The target is a DUF4911 domain-containing protein from Bacillota, possibly one domain of it: MTDMIRIRVNSQDINYINRIMEGYEHLGVVTTVNKEEGVLAIRVTPDTRREVETILNHLPVSFQFV

The starting binder is a nanobody: QVQLVESGGGVVQPGRSLRLSCAASGSVSNIIFMGWYRQAPGKQRELVASIDIPFGRTNYADSVKGRFTISRDNSKNTMYLQMNSLKPEDTAVYYCYALAPYRDSSGRHKVPIYWGQGTQVTVSS

The predicted pose of the binder on its target:
């Protein structure tokens, strides 16, 4: 079963987040939903969701869950 | 597993400087974030500074921006916090932390946060 985590970030931070998550693609896969609005979707599984949220909450960027 | 050992705390007068160190050992290649939290008596623990290991991007609490600098010596697996222009309100126990994802023996992904024992910083006249 696949879940999505959606976040909004400053558009200038999208590449940074993609590069961080490339090292952990087995935890979650990032897709840019809307580049101008800074909306990303991260595809996770039930057993990786909490772990991905932990990574996101420690990123040195401003973001909101949406 | 990751072990973290802080050092460099002490008692200093306002306006002086201290440098904290956090030495990481164990499964250090898994660490993606390191940083410092602090906790004053009767207060909740607050983030002071953090650094991402892959790219070196830093983040600071507003109360310390311009006074504190986080840095890392890649060759020693050691993180530093240079604390300049110290104020009485900086008095707290400072804890280093590391976030280090790994895959356990059952194949599950884990993202533990490791903490040091803490080092006391006291700023008073």
């Amino acid at each position: 079963m696949t879940d999505m985590i959606r976040i909004r970030v400053n558009s200038q931070d999208i590449n940074y987040i993609n590069r961080i998550m490339e090292g952990y693609e087995h935890l979650g896969v990032v897709t840019t939903v809307n580049k101008e609005e800074g909306v990303l979707a991260i595809r996770v599984t039930p057993d990786t969701r909490r772990e991905v949220e932990t990574i996101l909450n420690h990123l040195p960027v401003s973001f909101q869950f949406v | 597993q990751v072990q973290l050992v802080e050092s460099g705390g002490g008692v200093v007068q306002p306006g002086r400087s201290l440098r904290l160190s956090c030495a990481a050992s164990g499964s250090v290649s898994n660490i993606i974030f390191m940083g410092w939290y602090r906790q004053a008596p009767g207060k909740q623990r607050e983030l002071v500074a953090s650094i991402d290991i892959p790219f070196g991007r830093t983040n600071y609490a507003d109360s310390v921006k311009g006074r504190f600098t986080i840095s890392r010596d890649n060759s020693k697996n050691t993180m530093y916090l240079q604390m300049n222009s110290l104020k009485p309100e900086d008095t707290a126990v400072y804890y280093c932390y590391a976030l280090a994802p790994y895959r356990d023996s059952s194949g599950r992904h884990k993202v533990p946060i490791y903490w040091g024992q803490g080092t006391q910083v006291t700023v008073s006249s």

The site spans helical target residues, including Asp13, Tyr16, Arg19, Ile20, Glu51, Thr54, Ile55 and His58, and loop residues such as Tyr24, Leu27 and Pro60. All three of the nanobody's binding loops, CDR1 to CDR3, reach it. Numbering is sequential along each chain.

Every structure and outcome here is computed, and none is measured. Each trial mutates the template, the best binder so far, and is compared with it.

## Trial 1

Ser50Thr and Asp52Asn alter CDR2, and Pro101Ile alters CDR3. Ser50 grazes target Pro60, Asp52 hydrogen-bonds to target Tyr16, and Pro101 rests on target Tyr24. The variant underperforms in silico and is dropped. It has no reliable pose, and the loss cannot be assigned to one mutation.

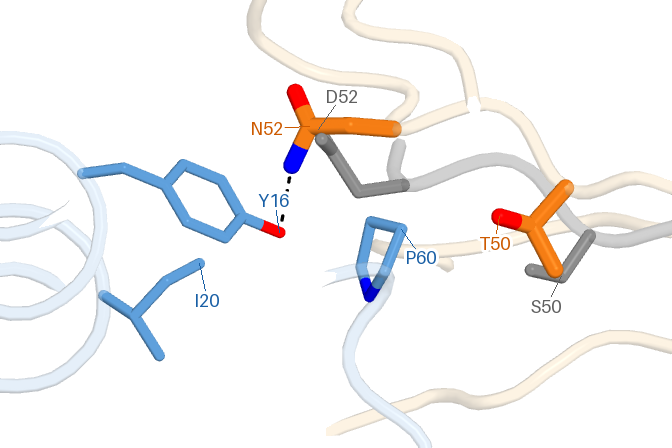
Asp52Asn and Ser50Thr near target Tyr16, Ile20 and Pro60, with old side chains gray, new ones orange and target residues blue. Here and below, any dashes link polar atoms that lie close in one sampled model; a bond that most other predictions lack is treated as absent in the text.

## Trial 2

Arg57His changes a CDR2 residue that forms a salt bridge with target Asp13 and lies against Tyr16 and Pro60. In CDR3, Lys110Asn replaces a residue brushing target Glu51, and Val111Asn one contacting Glu51, Thr54 and Ile55. The set underperforms in silico, so the template stays. The binder's placement becomes uncertain, perhaps because histidine is short and mostly neutral, or because asparagine is too polar beside target Ile55.

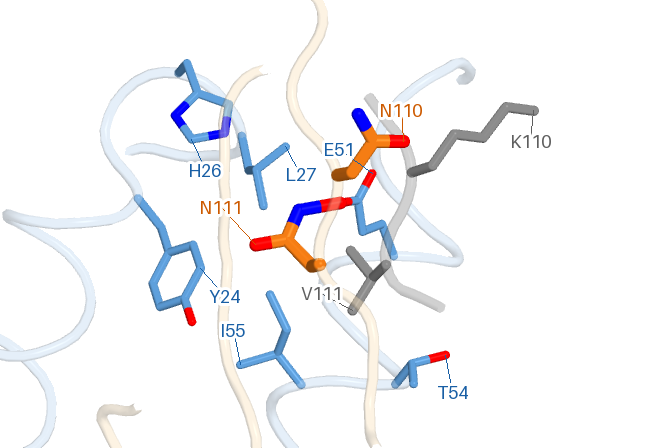
Val111Asn and Lys110Asn with target Glu51, Thr54 and Ile55.

## Trial 3

Arg57Lys keeps the charge facing target Asp13. With it come Thr58Ile, at a CDR2 residue skimming target Pro60, and Ile113Pro, at a CDR3 residue touching target His58. Again the template holds, as the variant underperforms in silico. No dependable pose emerges. Lysine lacks arginine's flat guanidinium group and proline constrains the backbone, so either could contribute.

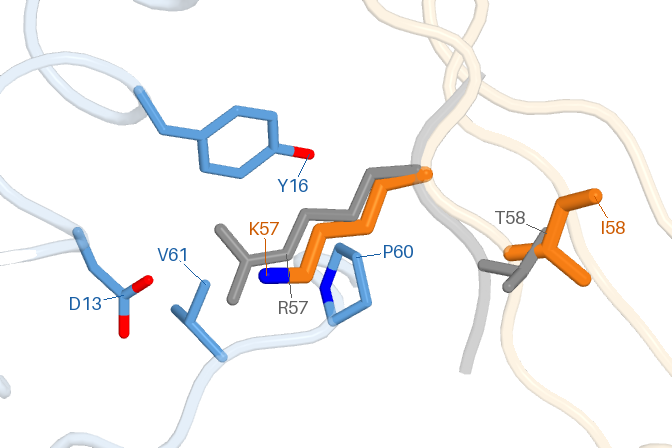
Arg57Lys and Thr58Ile with target Asp13, Tyr16, Pro60 and Val61.

## Trial 4

Phe55Val shrinks a CDR2 side chain lying across target Tyr16, Arg19 and Ile20. This single mutation underperforms in silico and is not kept. The model cannot place the binder with confidence, suggesting that the ring helps anchor this template.

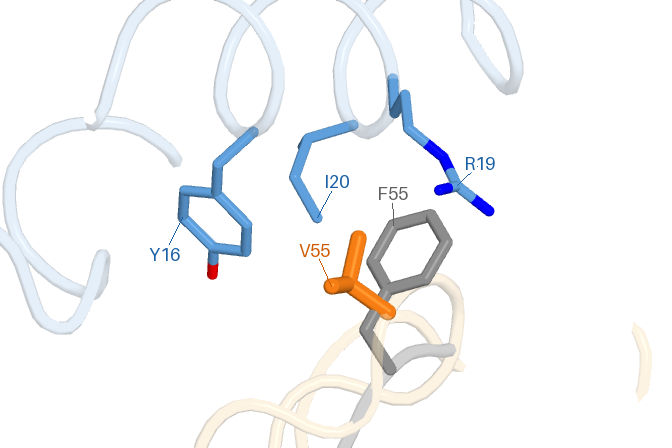
Phe55Val beside target Tyr16, Arg19 and Ile20.

## Trial 5

Ile113Glu puts an acid where isoleucine leans on target His58. It underperforms in silico, leaving the template unchanged. The pose is unresolved; in these surroundings, a charge may not make up for the lost nonpolar contact.

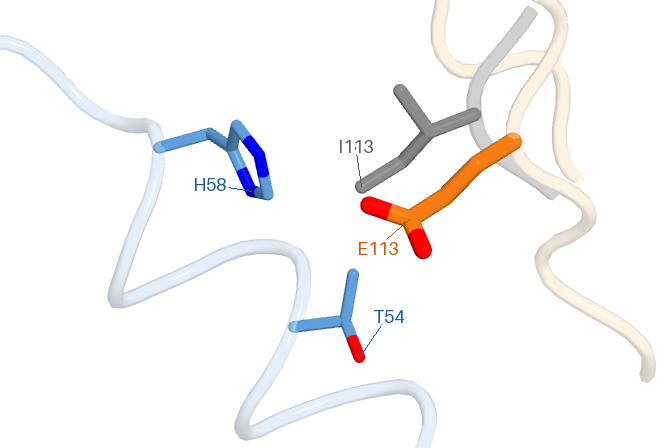
Ile113Glu beside target Thr54 and His58.

## Trial 6

Phe55Tyr adds a hydroxyl to the ring covering target Tyr16, Arg19 and Ile20. The result is a tie in silico, and Phe55 stays. Tyrosine touches the same residues, so the hydroxyl appears tolerated without adding much.

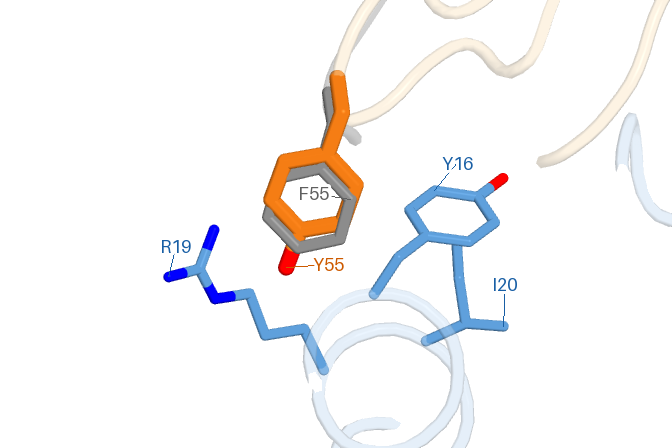
Phe55Tyr beside target Tyr16, Arg19 and Ile20.

## Trial 7

Pro101Tyr replaces the CDR3 proline resting on target Tyr24. It outperforms the template in silico and is carried forward. Tyr101 keeps that contact and extends to target Glu25 and Leu27. Binder Arg103 gains a salt bridge with Glu25, while binder His109 leaves target His26. The larger ring probably covers this target loop better, and removing proline may let CDR3 settle against it.

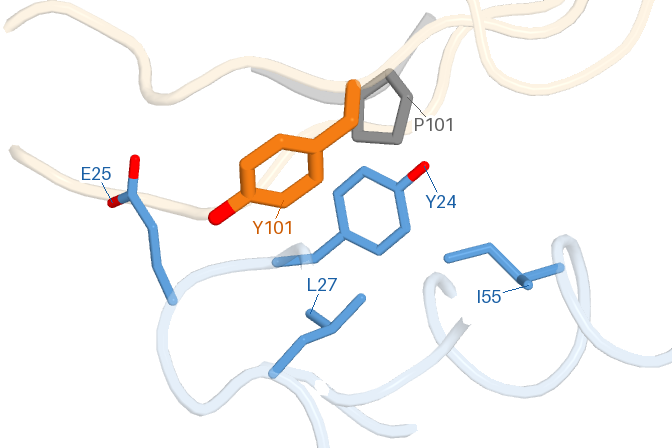
Pro101Tyr with target Tyr24, Glu25, Leu27 and Ile55.

## Trial 8

Tyr97Ser, Lys110His and Pro112Glu all fall in CDR3. Tyr97 contacts target His58, Lys110 brushes target Glu51, and Pro112 has no lasting partner. Together they underperform in silico and are set aside. Ser97 and Glu112 make no stable contact, His110 still only brushes Glu51, and binder Tyr101 loses target Glu25. Giving up the ring at His58 with nothing in its place may be part of the cost.

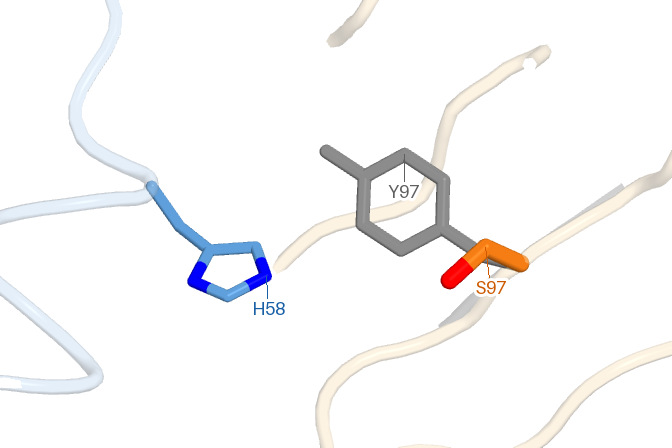
Tyr97Ser beside target His58.

## Trial 9

Phe33Leu changes a CDR1 ring set against target Ile55, His58, Leu59 and Pro60. Arg103Ser removes the partner of target Glu25, and Ile113Arg changes a residue touching target His58. The variant underperforms by a wide margin in silico and is discarded. No credible pose remains. Several contacts are disturbed at once, so the cause is unclear.

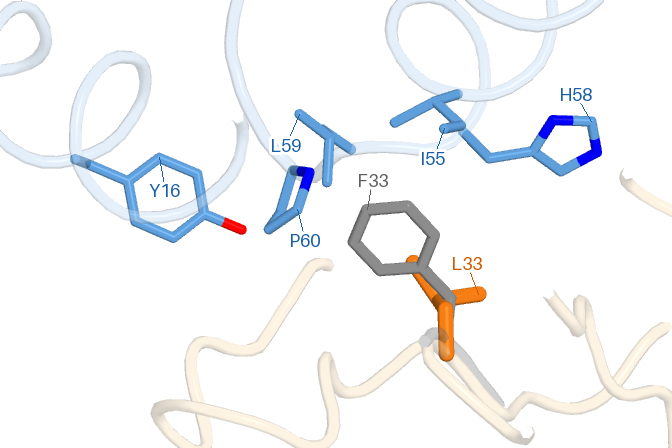
Phe33Leu with target Ile55, His58, Leu59 and Pro60.

## Trial 10

Phe33Tyr modifies the ring on the target's Ile55-to-Pro60 patch. Pro54Arg replaces a CDR2 residue grazing target Ile20 and Tyr24, and Tyr97Leu one touching target His58. In silico the variant draws level, and the template stands. Tyr33 retains only His58, Leu97 just reaches it, and Arg54 meets target Gly23. New contacts may offset the losses, including a hydrogen bond from binder Arg57 to the backbone of target Pro60.

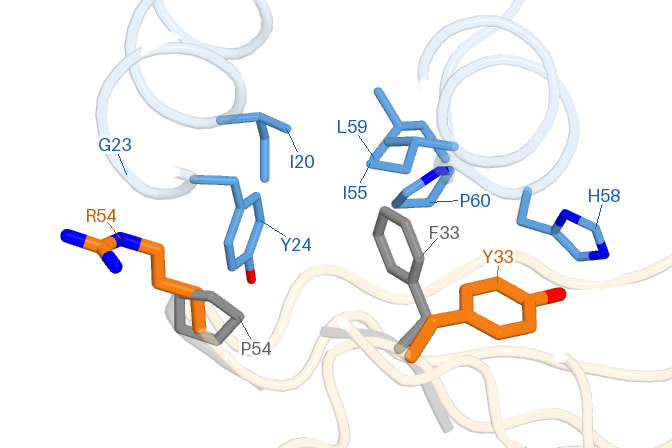
Phe33Tyr and Pro54Arg with target Ile20, Gly23, Tyr24, Ile55 and His58.

## Trial 11

Phe33Ser, Phe55Tyr and Tyr101Val change the rings facing the target's Ile55-to-Pro60 patch, Tyr16 helix and Tyr24 loop, respectively. The combination underperforms in silico and is dropped. Ser33 hydrogen-bonds to the backbone of target His58, Tyr55 touches only target Tyr16, and Val101 meets target Tyr24 and Ile55. Binder Arg103 trades its Glu25 salt bridge for a hydrogen bond to that residue's backbone. Since Phe55Tyr was neutral earlier, the smaller side chains are the likelier cause.

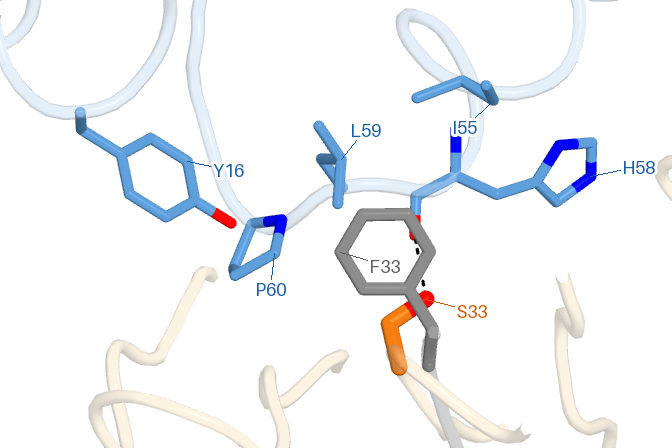
Phe33Ser with target Ile55, His58, Leu59 and Pro60.

## Trial 12

Phe55Val returns, now with Tyr101 present, replacing the ring on target Tyr16, Arg19 and Ile20. It underperforms in silico, so Phe55 remains. This time there is a pose, with valine touching the same residues. However, binder Phe33 loses target Ile55, and binder Tyr101 and Arg103 no longer pack against target Glu25. The smaller side chain may shift how the whole binder sits.

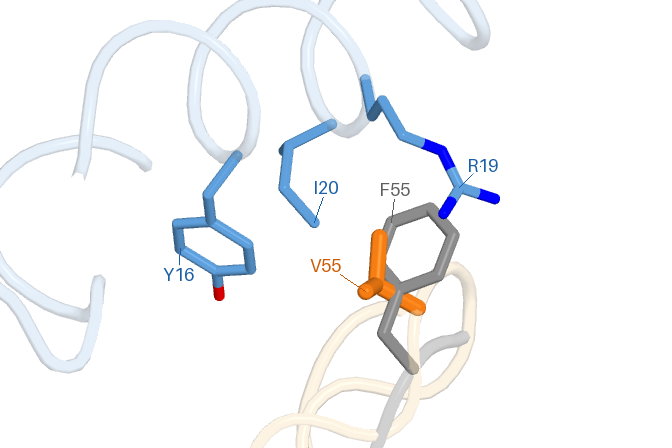
Phe55Val against target Tyr16, Arg19 and Ile20.

## Trial 13

Arg57Met removes the charge paired with target Asp13. Leu99Ile reshapes a CDR3 residue on target Thr54 and His58, and Tyr101Phe takes the hydroxyl off the ring along target Tyr24, Glu25 and Leu27. The variant underperforms badly in silico and is not kept. Its placement is unreliable. The lost salt bridge is a plausible cause, though it is not isolated here.

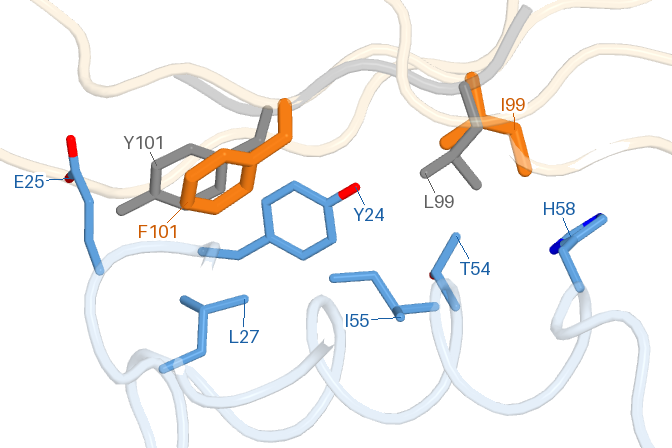
Tyr101Phe and Leu99Ile with target Tyr24, Glu25, Leu27, Thr54 and His58.

## Trial 14

Phe33Lys puts a charge in place of the ring on target Ile55, His58, Leu59 and Pro60. Thr58Asn and Lys110Leu change light contacts with target Pro60 and Glu51, respectively. The template survives, for this set underperforms heavily in silico. The model finds no convincing arrangement, possibly because lysine suits that largely nonpolar patch poorly.

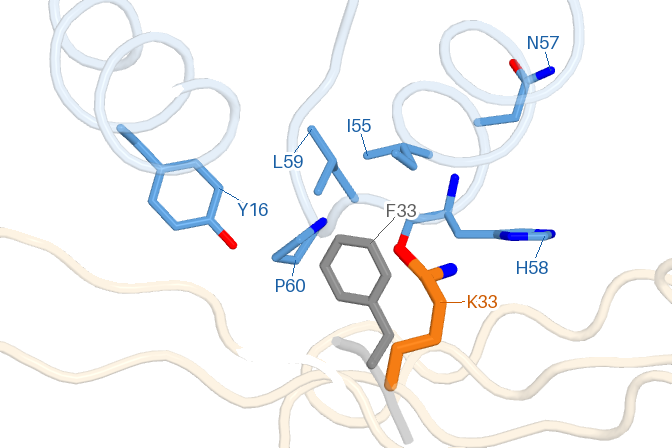
Phe33Lys with target Ile55, His58, Leu59 and Pro60.

## Trial 15

Arg57Gly deletes the side chain reaching target Asp13, Tyr16 and Pro60. Thr58Ile alters a slight contact with Pro60, and Val111Ala trims a residue on target Glu51, Thr54 and Ile55. These mutations underperform sharply in silico and are discarded. The pose is again uncertain, plausibly because two separate parts of the interface are stripped back.

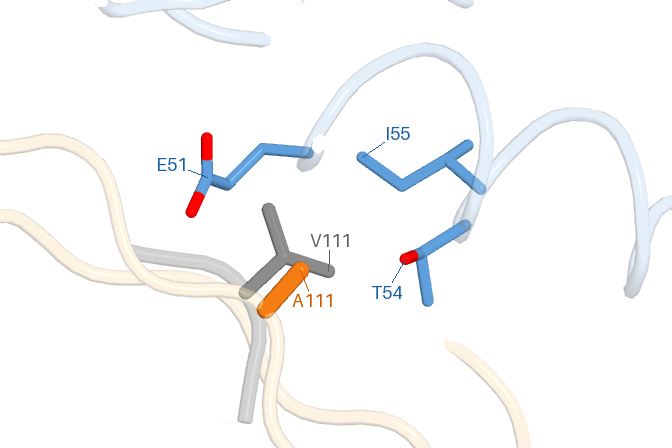
Val111Ala with target Glu51, Thr54 and Ile55.

## Trial 16

Phe55Val changes the ring on target Tyr16, Arg19 and Ile20, while Tyr97Ser and Ile113Glu change residues that both touch target His58. The combination outperforms the template in silico and replaces it. Val55 keeps the ring's partners, Ser97 makes no lasting contact, and Glu113 hydrogen-bonds to His58. Binder Pro54 now packs on target Ile20, Tyr101 shifts from target Glu25 to His26, and Val111 gains a backbone hydrogen bond to target Glu51.

Each mutation appeared earlier in a losing variant, so context matters. One possibility is that the small Ser97 leaves room for Glu113 to engage His58, but no trial tests that pair alone.

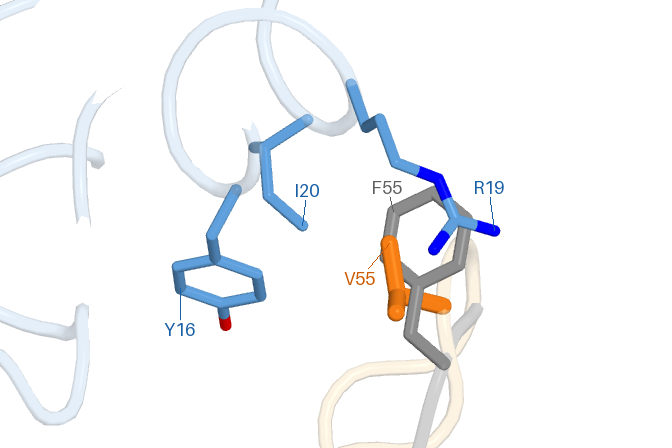
Phe55Val with target Tyr16, Arg19 and Ile20.

## Trial 17

Asn30Asp in CDR1, Ile53Val in CDR2 and Pro112Glu in CDR3 all change residues with no persistent target contact. The variant outperforms in silico and becomes the template. Asp30 grazes target Tyr24, while Val53 and Glu112 remain out of steady contact. Binder Val111 gains packing on target Thr54 and loses its hydrogen bond to Glu51. These small shifts do not explain the improvement.

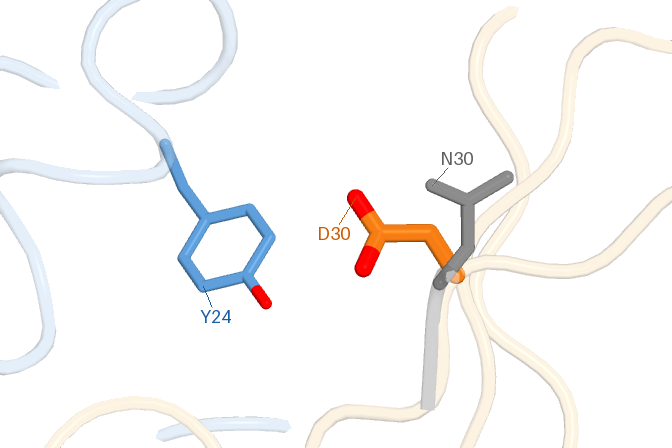
Asn30Asp near target Tyr24.

## Trial 18

Asp30Asn reverts the residue grazing target Tyr24. The reversion underperforms in silico, so Asp30 stays. Asparagine grazes Tyr24 too, but binder Val55 loses target Ile20, Tyr101 moves from target His26 to Tyr24, and Arg103 forms a salt bridge with target Glu25. This isolates a benefit of Asp30, perhaps through charge or loop shape rather than direct contact.

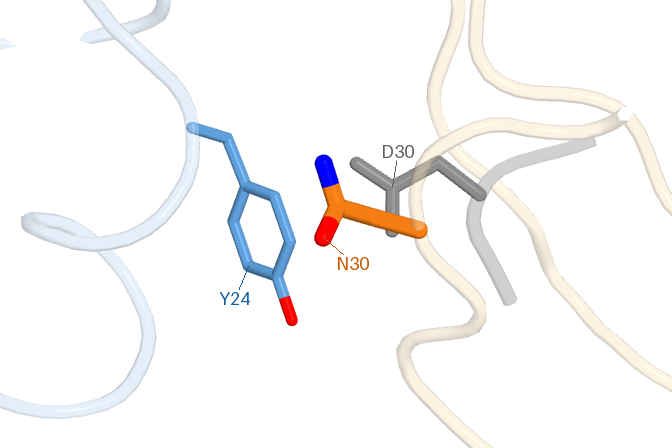
Asp30Asn near target Tyr24.

## What the predictions favor

The best design overall comes from trial 17: QVQLVESGGGVVQPGRSLRLSCAASGSVSDIIFMGWYRQAPGKQRELVASIDVPVGRTNYADSVKGRFTISRDNSKNTMYLQMNSLKPEDTAVYYCSALAYYRDSSGRHKVEEYWGQGTQVTVSS

It carries Asn30Asp, Ile53Val, Phe55Val, Tyr97Ser, Pro101Tyr, Pro112Glu and Ile113Glu. It far outperforms the starting binder in silico, with moderate confidence in the predicted interface.

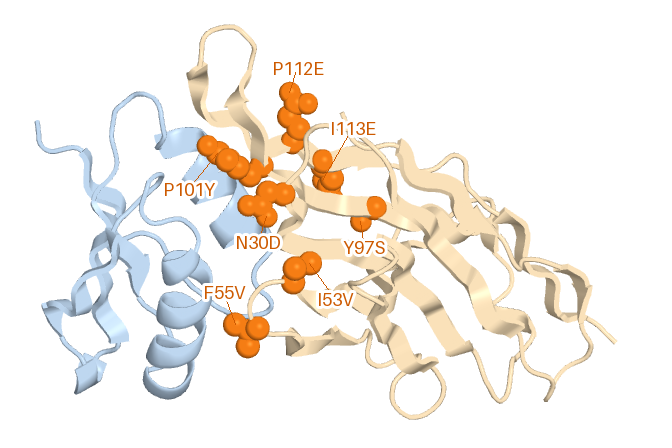
The final complex, with the target pale blue, the binder pale orange and side chains that differ from the start as orange spheres.

At the target's Tyr16 helix, the predictions favor binder Arg57 paired with Asp13, Asp52 hydrogen-bonded to Tyr16, and nonpolar cover from Pro54 and position 55. Phenylalanine or tyrosine serves at 55 in the starting design; valine succeeds only alongside Ser97 and Glu113.

Around target Thr54 to Leu59, they favor an aromatic ring at binder position 33, aliphatic Leu99 and Val111, and Glu113 bonded to His58 in that same combination. Along the target's Tyr24-to-Leu27 loop, they favor binder Tyr101, with Asp30 nearby. These two have the clearest support, since each was tested singly.

The predictions argue against replacing binder Arg57, removing the ring at 33, or making 111 smaller or polar, although those mutations were tested only in groups. They also warn against introducing Val55 or Glu113 alone.